Researcher: The target is the bacterial molybdopterin synthase sulfur carrier subunit: MKVKVKFFAILRERAGTGEITKEIRKGSTVAELWEALQRDYSKLAPVDMRLLYAVNQVYVKADYVLKERDEVVFVPPVSGGS

The starting antibody Fv, numbered sequentially along each chain, is: VH: QVQLQESGPGLVKPSETLSLTCTVSGFSITGHRWHWVRQAPGKGLEWLGVILVGEPPEYNTPFTSRLTISVDTSKNQFSLKLSSVTAADTAVYYCARESIFALDHWGQGTLVTVSS VL: EIVLTQSPDFQSVTPKEKVTITCRASQSVSNGLHWYQQKPDQSPKLLIKHASTLESGIPSRFSGSGSGTDFTLTINSLEAEDAATYYCQQYFKLPPTFGQGTKLEIK

The two are predicted to dock like this:
């Protein structure tokens, strides 16, 4: 099944793009999608802070089961730059 | 159909605590981030903080010692408390909903005056 | 803290003209820049999100452009109801910050 992924903030810079379409196994969770994206985009692998997950503009838990054509956003921890 | 309404005292004495509540209707408070923003009379917008149900709130640095943002899911409300107020805290206070970094719905605002 | 500087602070404008407002960030905010309209005695209203995406229900005469540090809000054919104060806002890093505002008045 296919989902749309949008990247914002530091994740947009690390992914090198703002939006992709990702094919994933039916029954995949949003957390499993994140793990798959870290394998596709090595610069995402060092993210070691808590992420928030949003699906269709609503925050969800890591175990949310994705559906065909869901729009997924990973929200990084925003840290104050000094 | 999503509506936000600020409520609370319009007059607060110096050194006391400013307390406001935002009532959310037409939408569940879970699943979005909720912000407080203020605007001193004739001035620009100043961000105060944000809360997501189930997560610690985040506060703007000058307010970290005075500001508490909390949520009550049973009432579909979130609240602001700002302690030790001075005349500099006189402003219109807005609550707002965030959708992916953009504040897409705002309350009507409530003026809070800090005066003896 | 990321400082946003808008230009101009104030502009007297004629209906049907093209109006351009700029916002400059003190450091890169990627596309994490949003535009709001505030009419007198009203709350802010979201116009443009993520630098260039028009919010649902906003007239197509409004557009946004830019990335990094330099951003522009454009009103292609000004209408009288567009008289308002306009704010840019970054939410690339905490704390989110607003520009000082640009007031448009009808000539």
């Amino acid at each position: 099944m296919k989902v749309k992924v949008k990247f914002f903030a530091i994740l947009r810079e690390r992914a090198g793009t703002g939006e992709i379409t990702k094919e994933i196994r039916k029954g995949s969770t949003v957390a499993e999608l994140w793990e798959a994206l870290q394998r596709d985009y090595s610069k995402l692998a060092p993210v070691d802070m808590r992420l928030l997950y949003a699906v269709n503009q609503v925050y969800v838990k890591a175990d949310y089961v994705l559906k065909e054509r869901d729009e997924v956003v990973f929200v990084p921890p925003v840290s104050g730059g000094s | 159909q999503v509506q936000l309404q600020e409520s609370g005292p319009g007059l607060v004495k110096p050194s006391e605590t400013l307390s406001l509540t935002c009532t959310v209707s037409g939408f569940s408070i879970t699943g979005h981030r909720w912000h407080w923003v203020r605007q001193a009379p004739g001035k620009g917008l100043e961000w105060l903080g944000v809360i997501l149900v189930g997560e610690p709130p985040e506060y703007n640095t000058p307010f970290t010692s005075r500001l508490t943002i909390s949520v009550d899911t049973s009432k579909n409300q979130f609240s602001l408390k700002l302690s030790s107020v001075t005349a500099a805290d006189t402003a219109v206070y807005y609550c707002a909903r965030e959708s992916i970094f953009a504040l897409d719905h705002w309350g009507q605002g409530t003026l809070v005056t800090v005066s003896s | 803290e990321i400082v946003l500087t808008q230009s101009p602070d104030f502009q007297s404008v004629t209906p049907k003209e093209k109006v351009t407002i700029t916002c400059r960030a003190s450091q890169s905010v990627s596309n994490g820049l949003h535009w709001y309209q505030q009419k007198p005695d009203q709350s802010p209203k979201l116009l443009i999100k993520h630098a260039s995406t028009l919010e649902s229900g906003i007239p197509s005469r409004f557009s946004g452009s830019g990335s990094g540090t330099d951003f522009t809000l454009t009103i292609n054919s000004l209408e009288a109801e567009d008289a308002a104060t306009y704010y840019c806002q970054q939410y690339f890093k905490l704390p989110p910050t607003f520009g000082q505002g640009t007031k448009l008045e009808i000539k």

Modeller: All structures and shifts in binding discussed here are computed predictions, not laboratory measurements.

Researcher: With H: and L: marking the heavy and light chains, and target residues unprefixed, what do H:A102→P and L:P96→T do?

Modeller: Neither original residue has a steady contact with the target. Predicted affinity rises, and this variant becomes the reference. The new residues make no steady contact either, but H:I100 now rests against Q57 and Y59. Proline restricts the backbone, so either change may act by reshaping a loop.

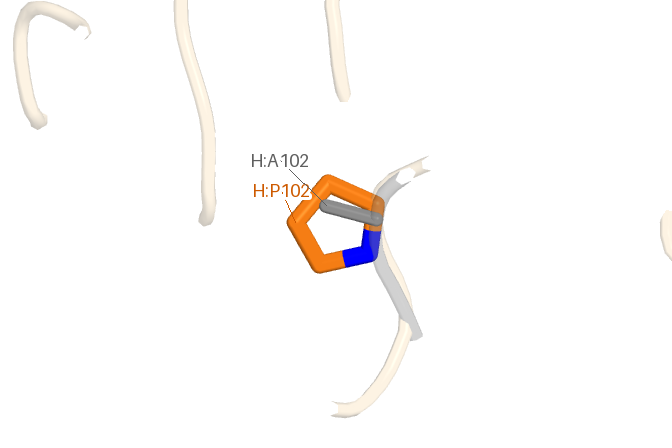
H:A102→P, with the old side chain gray and the new one orange; target residues, blue in other close-ups, are too distant to appear. These views use one predicted model apiece and draw its polar contacts as dashes; the description keeps to bonds found in a majority of the models.

Researcher: What about H:R33→L, L:N31→D and L:L94→R?

Modeller: H:R33 lies against Y59 and hydrogen-bonds to it, L:N31 touches R12, and L:L94 touches V78. Together the changes lower predicted affinity. All three positions keep their partners, and the aspartate adds a salt bridge to R12, but the Y59 bond disappears, as does one from H:H32 to the Q57 backbone. Those losses may outweigh the new charge pair.

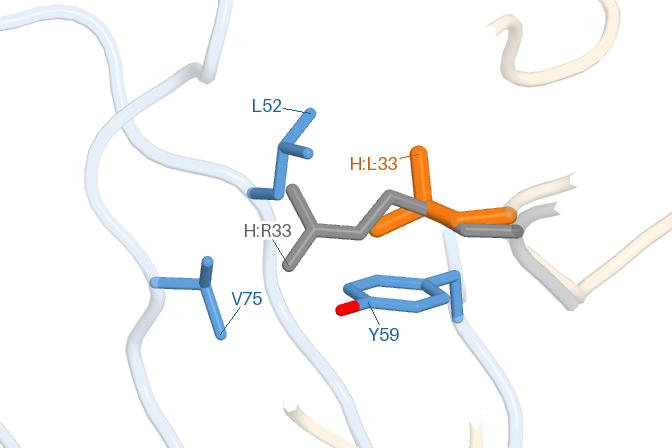
H:R33→L beside L52, Y59 and V75.

Researcher: And H:E58→H with L:L94→W?

Modeller: Both original residues touch V78, and the glutamate also meets S79, bonding to its backbone. Predicted affinity stays about level, so the reference stands. Histidine keeps both neighbours without the hydrogen bond, and tryptophan finds no partner beyond V78 despite its size.

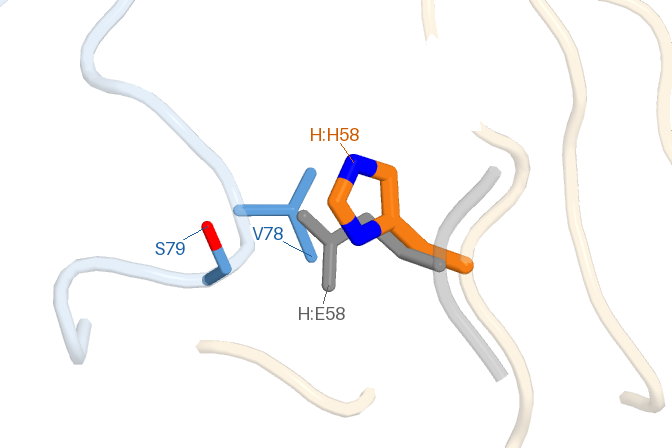
H:E58→H beside V78 and S79.

Researcher: How does H:H32→W with H:R33→M fare?

Modeller: H:H32 hydrogen-bonds to the Q57 backbone, and H:R33 to Y59. Predicted affinity falls. Tryptophan leans on V58 and methionine on Y59 and V78, with both bonds gone. The nonpolar contacts seem a poor exchange, though this pair alone cannot show which change is responsible.

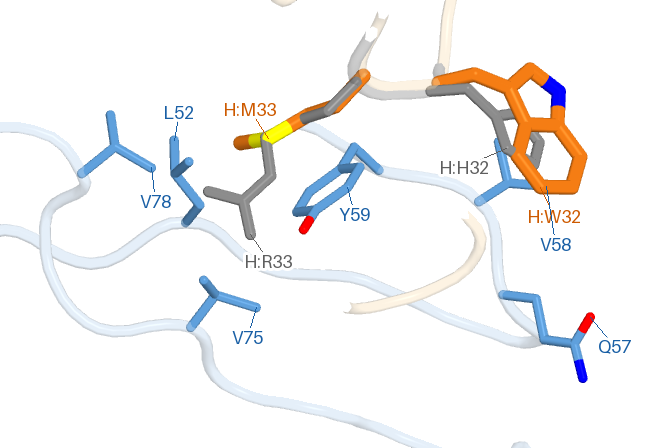
H:H32→W and H:R33→M near Q57, V58, Y59 and V78.

Researcher: Take H:I100→Y, L:F92→H and L:L94→M.

Modeller: H:I100 sits against Q57, Y59 and V73, L:F92 covers A9, I10 and E13, and L:L94 meets V78. Here predicted affinity falls sharply. Tyrosine gains A54 and a bond to the Q57 backbone but leaves Y59, while histidine retains only A9. Methionine adds S79, and H:E58 slips off V78. Reduced hydrophobic cover over I10 and Y59 is a plausible cause.

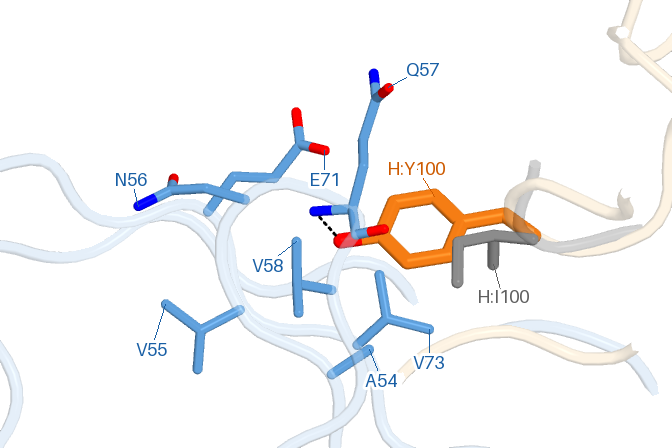
H:I100→Y among A54, Q57 and V73.

Researcher: What happens with H:R33→N, H:L52→F and H:S99→Y?

Modeller: H:R33 bonds to Y59, H:L52 touches the target's L52 and Y59, and H:S99 bonds to Q57. The result is a fall in predicted affinity. Asparagine still touches Y59 and tyrosine reaches A54, Q57 and Y59, but phenylalanine has no steady partner. The pose shifts, creating some contacts while H:E55 and H:E58 lose others. The larger rings may push the second heavy-chain loop out of place.

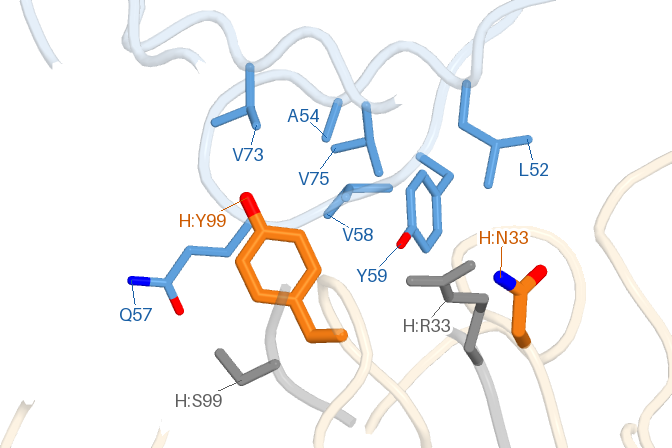
H:S99→Y and H:R33→N near A54, Q57 and Y59.

Researcher: And H:G31→Q with H:P56→N?

Modeller: H:G31 forms a backbone-to-backbone hydrogen bond with Y59, and H:P56 only grazes R50. Predicted affinity is essentially unchanged. Glutamine keeps that bond, which needs no particular side chain, and adds contact with V58, while asparagine has no steady partner. H:H32 loses its Q57 bond and H:E58 no longer rests on S79, so gains and losses may cancel.

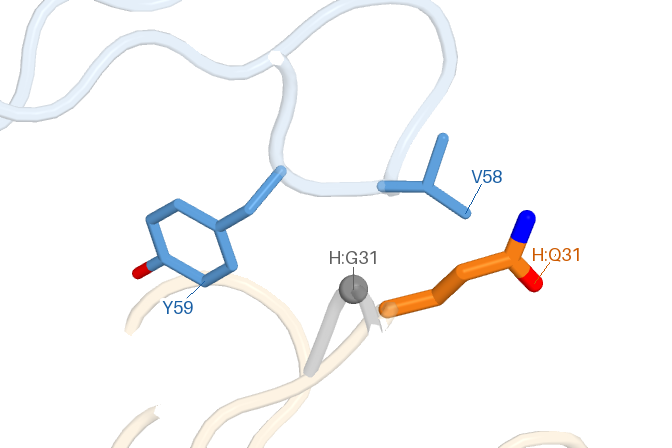
H:G31→Q beside V58 and Y59.

Researcher: What do H:H32→V and H:F101→K give?

Modeller: The histidine bonds to the Q57 backbone, and the phenylalanine lies against F8 and V75. Predicted affinity falls steeply, and the antibody can no longer be placed reliably. Putting a charge on that hydrophobic patch is a likely cause, although the valine may contribute.

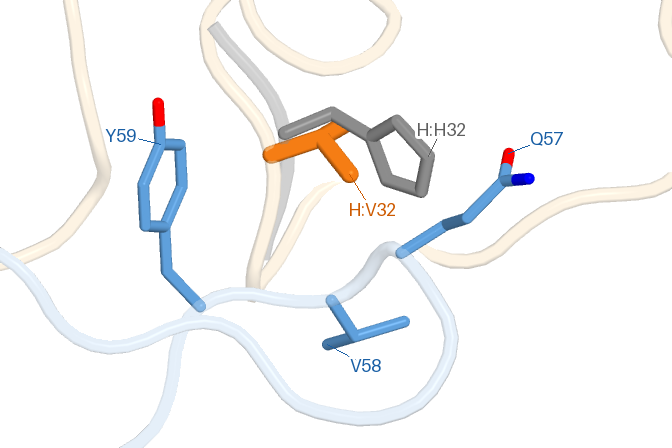
H:H32→V with Q57, V58 and Y59.

Researcher: What about H:R33→M alone?

Modeller: The arginine both touches Y59 and bonds to it. With methionine, predicted affinity holds steady, and the reference is kept. Contact with Y59 survives without the bond, which therefore seems dispensable. This points to H:H32→W, alone or in combination, as the trouble in the earlier pair.

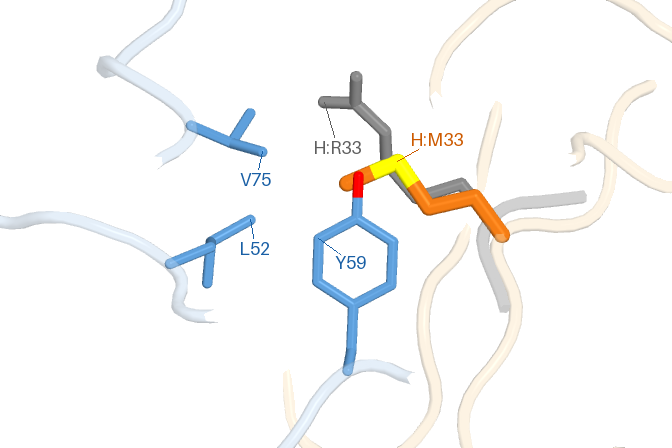
H:R33→M beside L52, Y59 and V75.

Researcher: And L:L94→V?

Modeller: Leucine rests on V78. There is no real movement in predicted affinity. Valine also touches V78, suggesting that a smaller hydrophobic side chain does the same job.

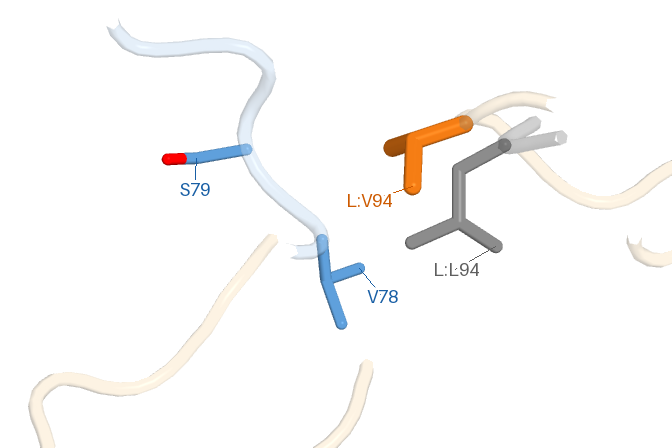
L:L94→V beside V78 and S79.

Researcher: How does L:L94→N compare?

Modeller: Again the starting point is leucine against V78. Predicted affinity rises, making this the reference. Asparagine keeps that contact and hydrogen-bonds to the P77 backbone. Nearby, framework residue H:W47 meets V78, while H:E58 gains contact with P77 and a bond to the V78 backbone. Proline and valine have nonpolar side chains, but their backbone offers polar groups, which probably explains why an amide suits this spot.

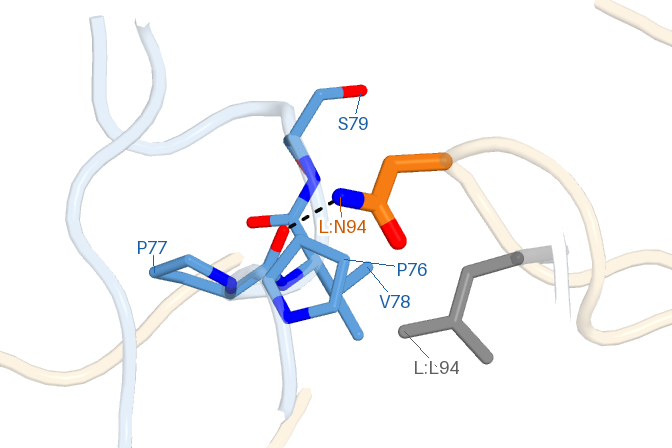
L:L94→N alongside P76, P77, V78 and S79.

Researcher: What follows from H:H32→N, L:H50→T and L:F92→R?

Modeller: In this reference H:H32 only brushes Q57, V58 and Y59. L:H50 lies on F8, and L:F92 on A9 and I10. There is a large fall in predicted affinity, with no dependable binding arrangement. Removing two rings from largely nonpolar partners may be the reason, but no change is isolated.

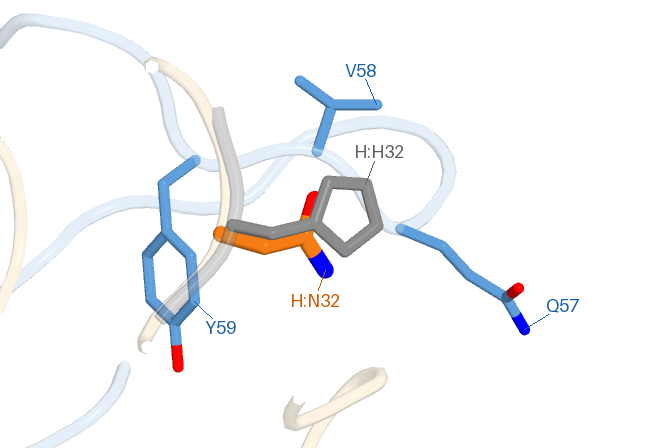
H:H32→N near Q57, V58 and Y59, with the variant laid onto the reference pose.

Researcher: And H:H32→Y with H:R33→L?

Modeller: The histidine skims Q57 through Y59, and the arginine bonds to Y59. Predicted affinity falls. Tyrosine engages no more closely than histidine, leucine touches Y59 without bonding, and H:E58 loses P77. Since methionine gave up the same bond harmlessly, leucine's branched shape or tyrosine's bulk seems a likelier cause.

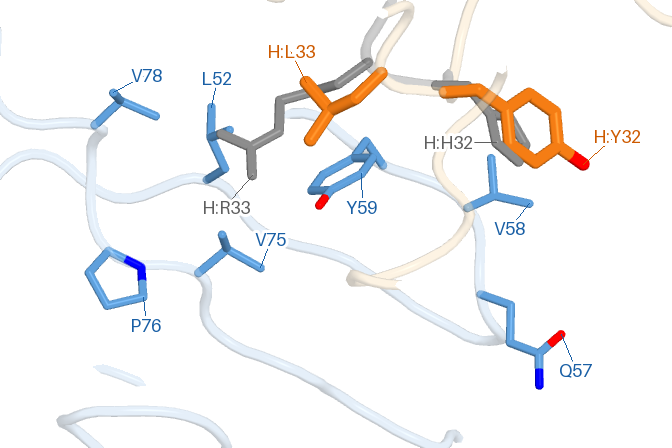
H:H32→Y and H:R33→L near Q57, V58 and Y59.

Researcher: What does L:N94→S do?

Modeller: Asparagine touches V78 and bonds to the P77 backbone. With serine, predicted affinity falls. The V78 contact remains but the bond goes, perhaps because serine is too short to reach. H:I100 also loses A54, and L:Y91 loses A9.

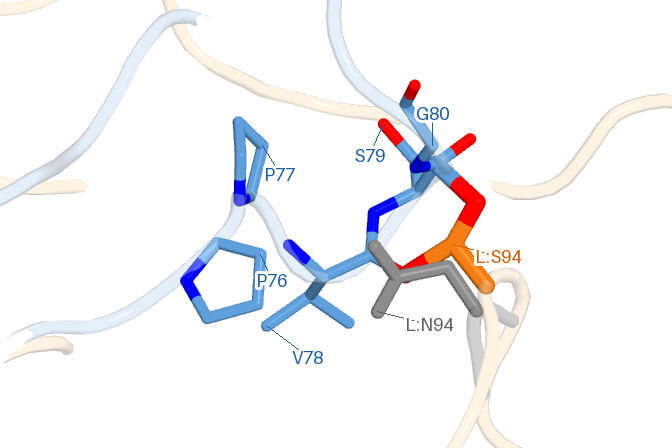
L:N94→S beside the target loop from P76 to G80.

Researcher: Suppose L:N94→S comes with H:S99→L and L:G32→A.

Modeller: The asparagine bonds to P77, H:S99 now only grazes Q57, and L:G32 has no steady contact. Predicted affinity rises, and all three changes enter the reference. Leucine settles against Q57, alanine meets A9, and serine both touches V78 and bonds to its backbone. Because serine alone was unfavourable, one or both companions probably supply the gain, by filling space or helping serine find its new bond.

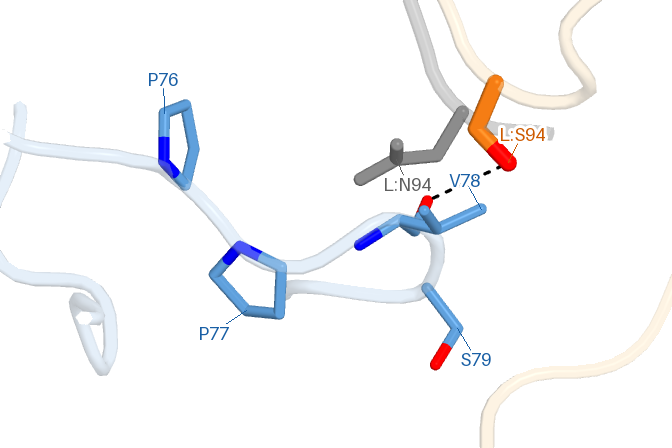
L:N94→S alongside P76, P77, V78 and S79.

Researcher: How about H:V50→Y, H:E98→L and L:S30→R?

Modeller: H:V50 lightly brushes V78, H:E98 hydrogen-bonds to Y59, and L:S30 to R12. Predicted affinity falls a long way, leaving no trustworthy pose to inspect. Arginine might repel R12, tyrosine might crowd V78, and leucine cannot make the glutamate's bond.

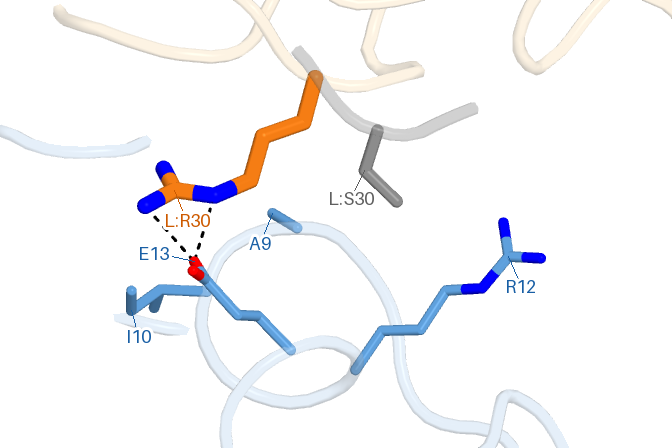
L:S30→R with A9, I10, R12 and E13.

Researcher: And H:E58→S, H:E98→I and L:A32→V?

Modeller: H:E58 bonds to the backbone of V78 and S79, H:E98 bonds to Y59, and L:A32 sits against A9. This brings a steep fall in predicted affinity. Neither new heavy-chain residue holds a steady contact, and valine scarcely meets A9. H:L99 loses Q57, while H:I100 trades A54 and Y59 for F8. Losing the glutamates' bonds plausibly loosens the interface, though valine may also fit poorly.

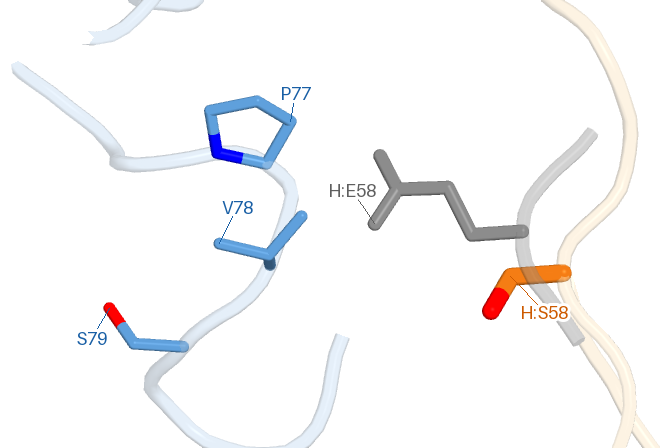
H:E58→S beside P77, V78 and S79.

Researcher: Which design is best overall?

Modeller: The one carrying H:S99→L, H:A102→P, L:G32→A, L:L94→S and L:P96→T. Its predicted affinity is far above the starting design's, and its interface is modelled with confidence: VH: QVQLQESGPGLVKPSETLSLTCTVSGFSITGHRWHWVRQAPGKGLEWLGVILVGEPPEYNTPFTSRLTISVDTSKNQFSLKLSSVTAADTAVYYCARELIFPLDHWGQGTLVTVSS VL: EIVLTQSPDFQSVTPKEKVTITCRASQSVSNALHWYQQKPDQSPKLLIKHASTLESGIPSRFSGSGSGTDFTLTINSLEAEDAATYYCQQYFKSPTTFGQGTKLEIK

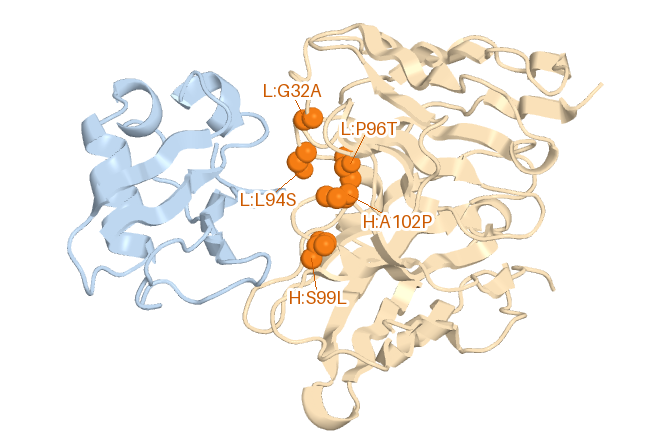
The final complex, with the target pale blue, the binder pale orange and side chains that differ from the start as orange spheres.

Researcher: What does this target want from a binder?

Modeller: The predictions favour hydrophobic and aromatic side chains over its nonpolar patches: H:I100 against A54, Y59 and V73, H:F101 against F8 and V75, H:L52 against the target's L52 and Y59, L:H50 against F8, and L:F92 against A9 and I10. Modest additions, H:L99 at Q57 and L:A32 at A9, are favoured in combination, as is the pair H:P102 and L:T96.

They also favour polar side chains that reach the backbone from P77 to S79, namely H:E58 and a hydrogen-bonding residue at L:94. Asparagine there is supported by a single change, whereas serine is favoured only with its companions. The best design also keeps the bonds from H:G31 and H:E98 to Y59 and from L:S30 to R12, plus the salt bridge from H:E55 to R50. At H:33, methionine can stand in for arginine.

The predictions argue against charges in place of H:F101 or L:F92, larger rings at H:32, aromatic bulk at H:50, H:52 or H:100, and nonpolar replacements for H:E98. Those warnings come from combined changes, so each individual one remains an inference.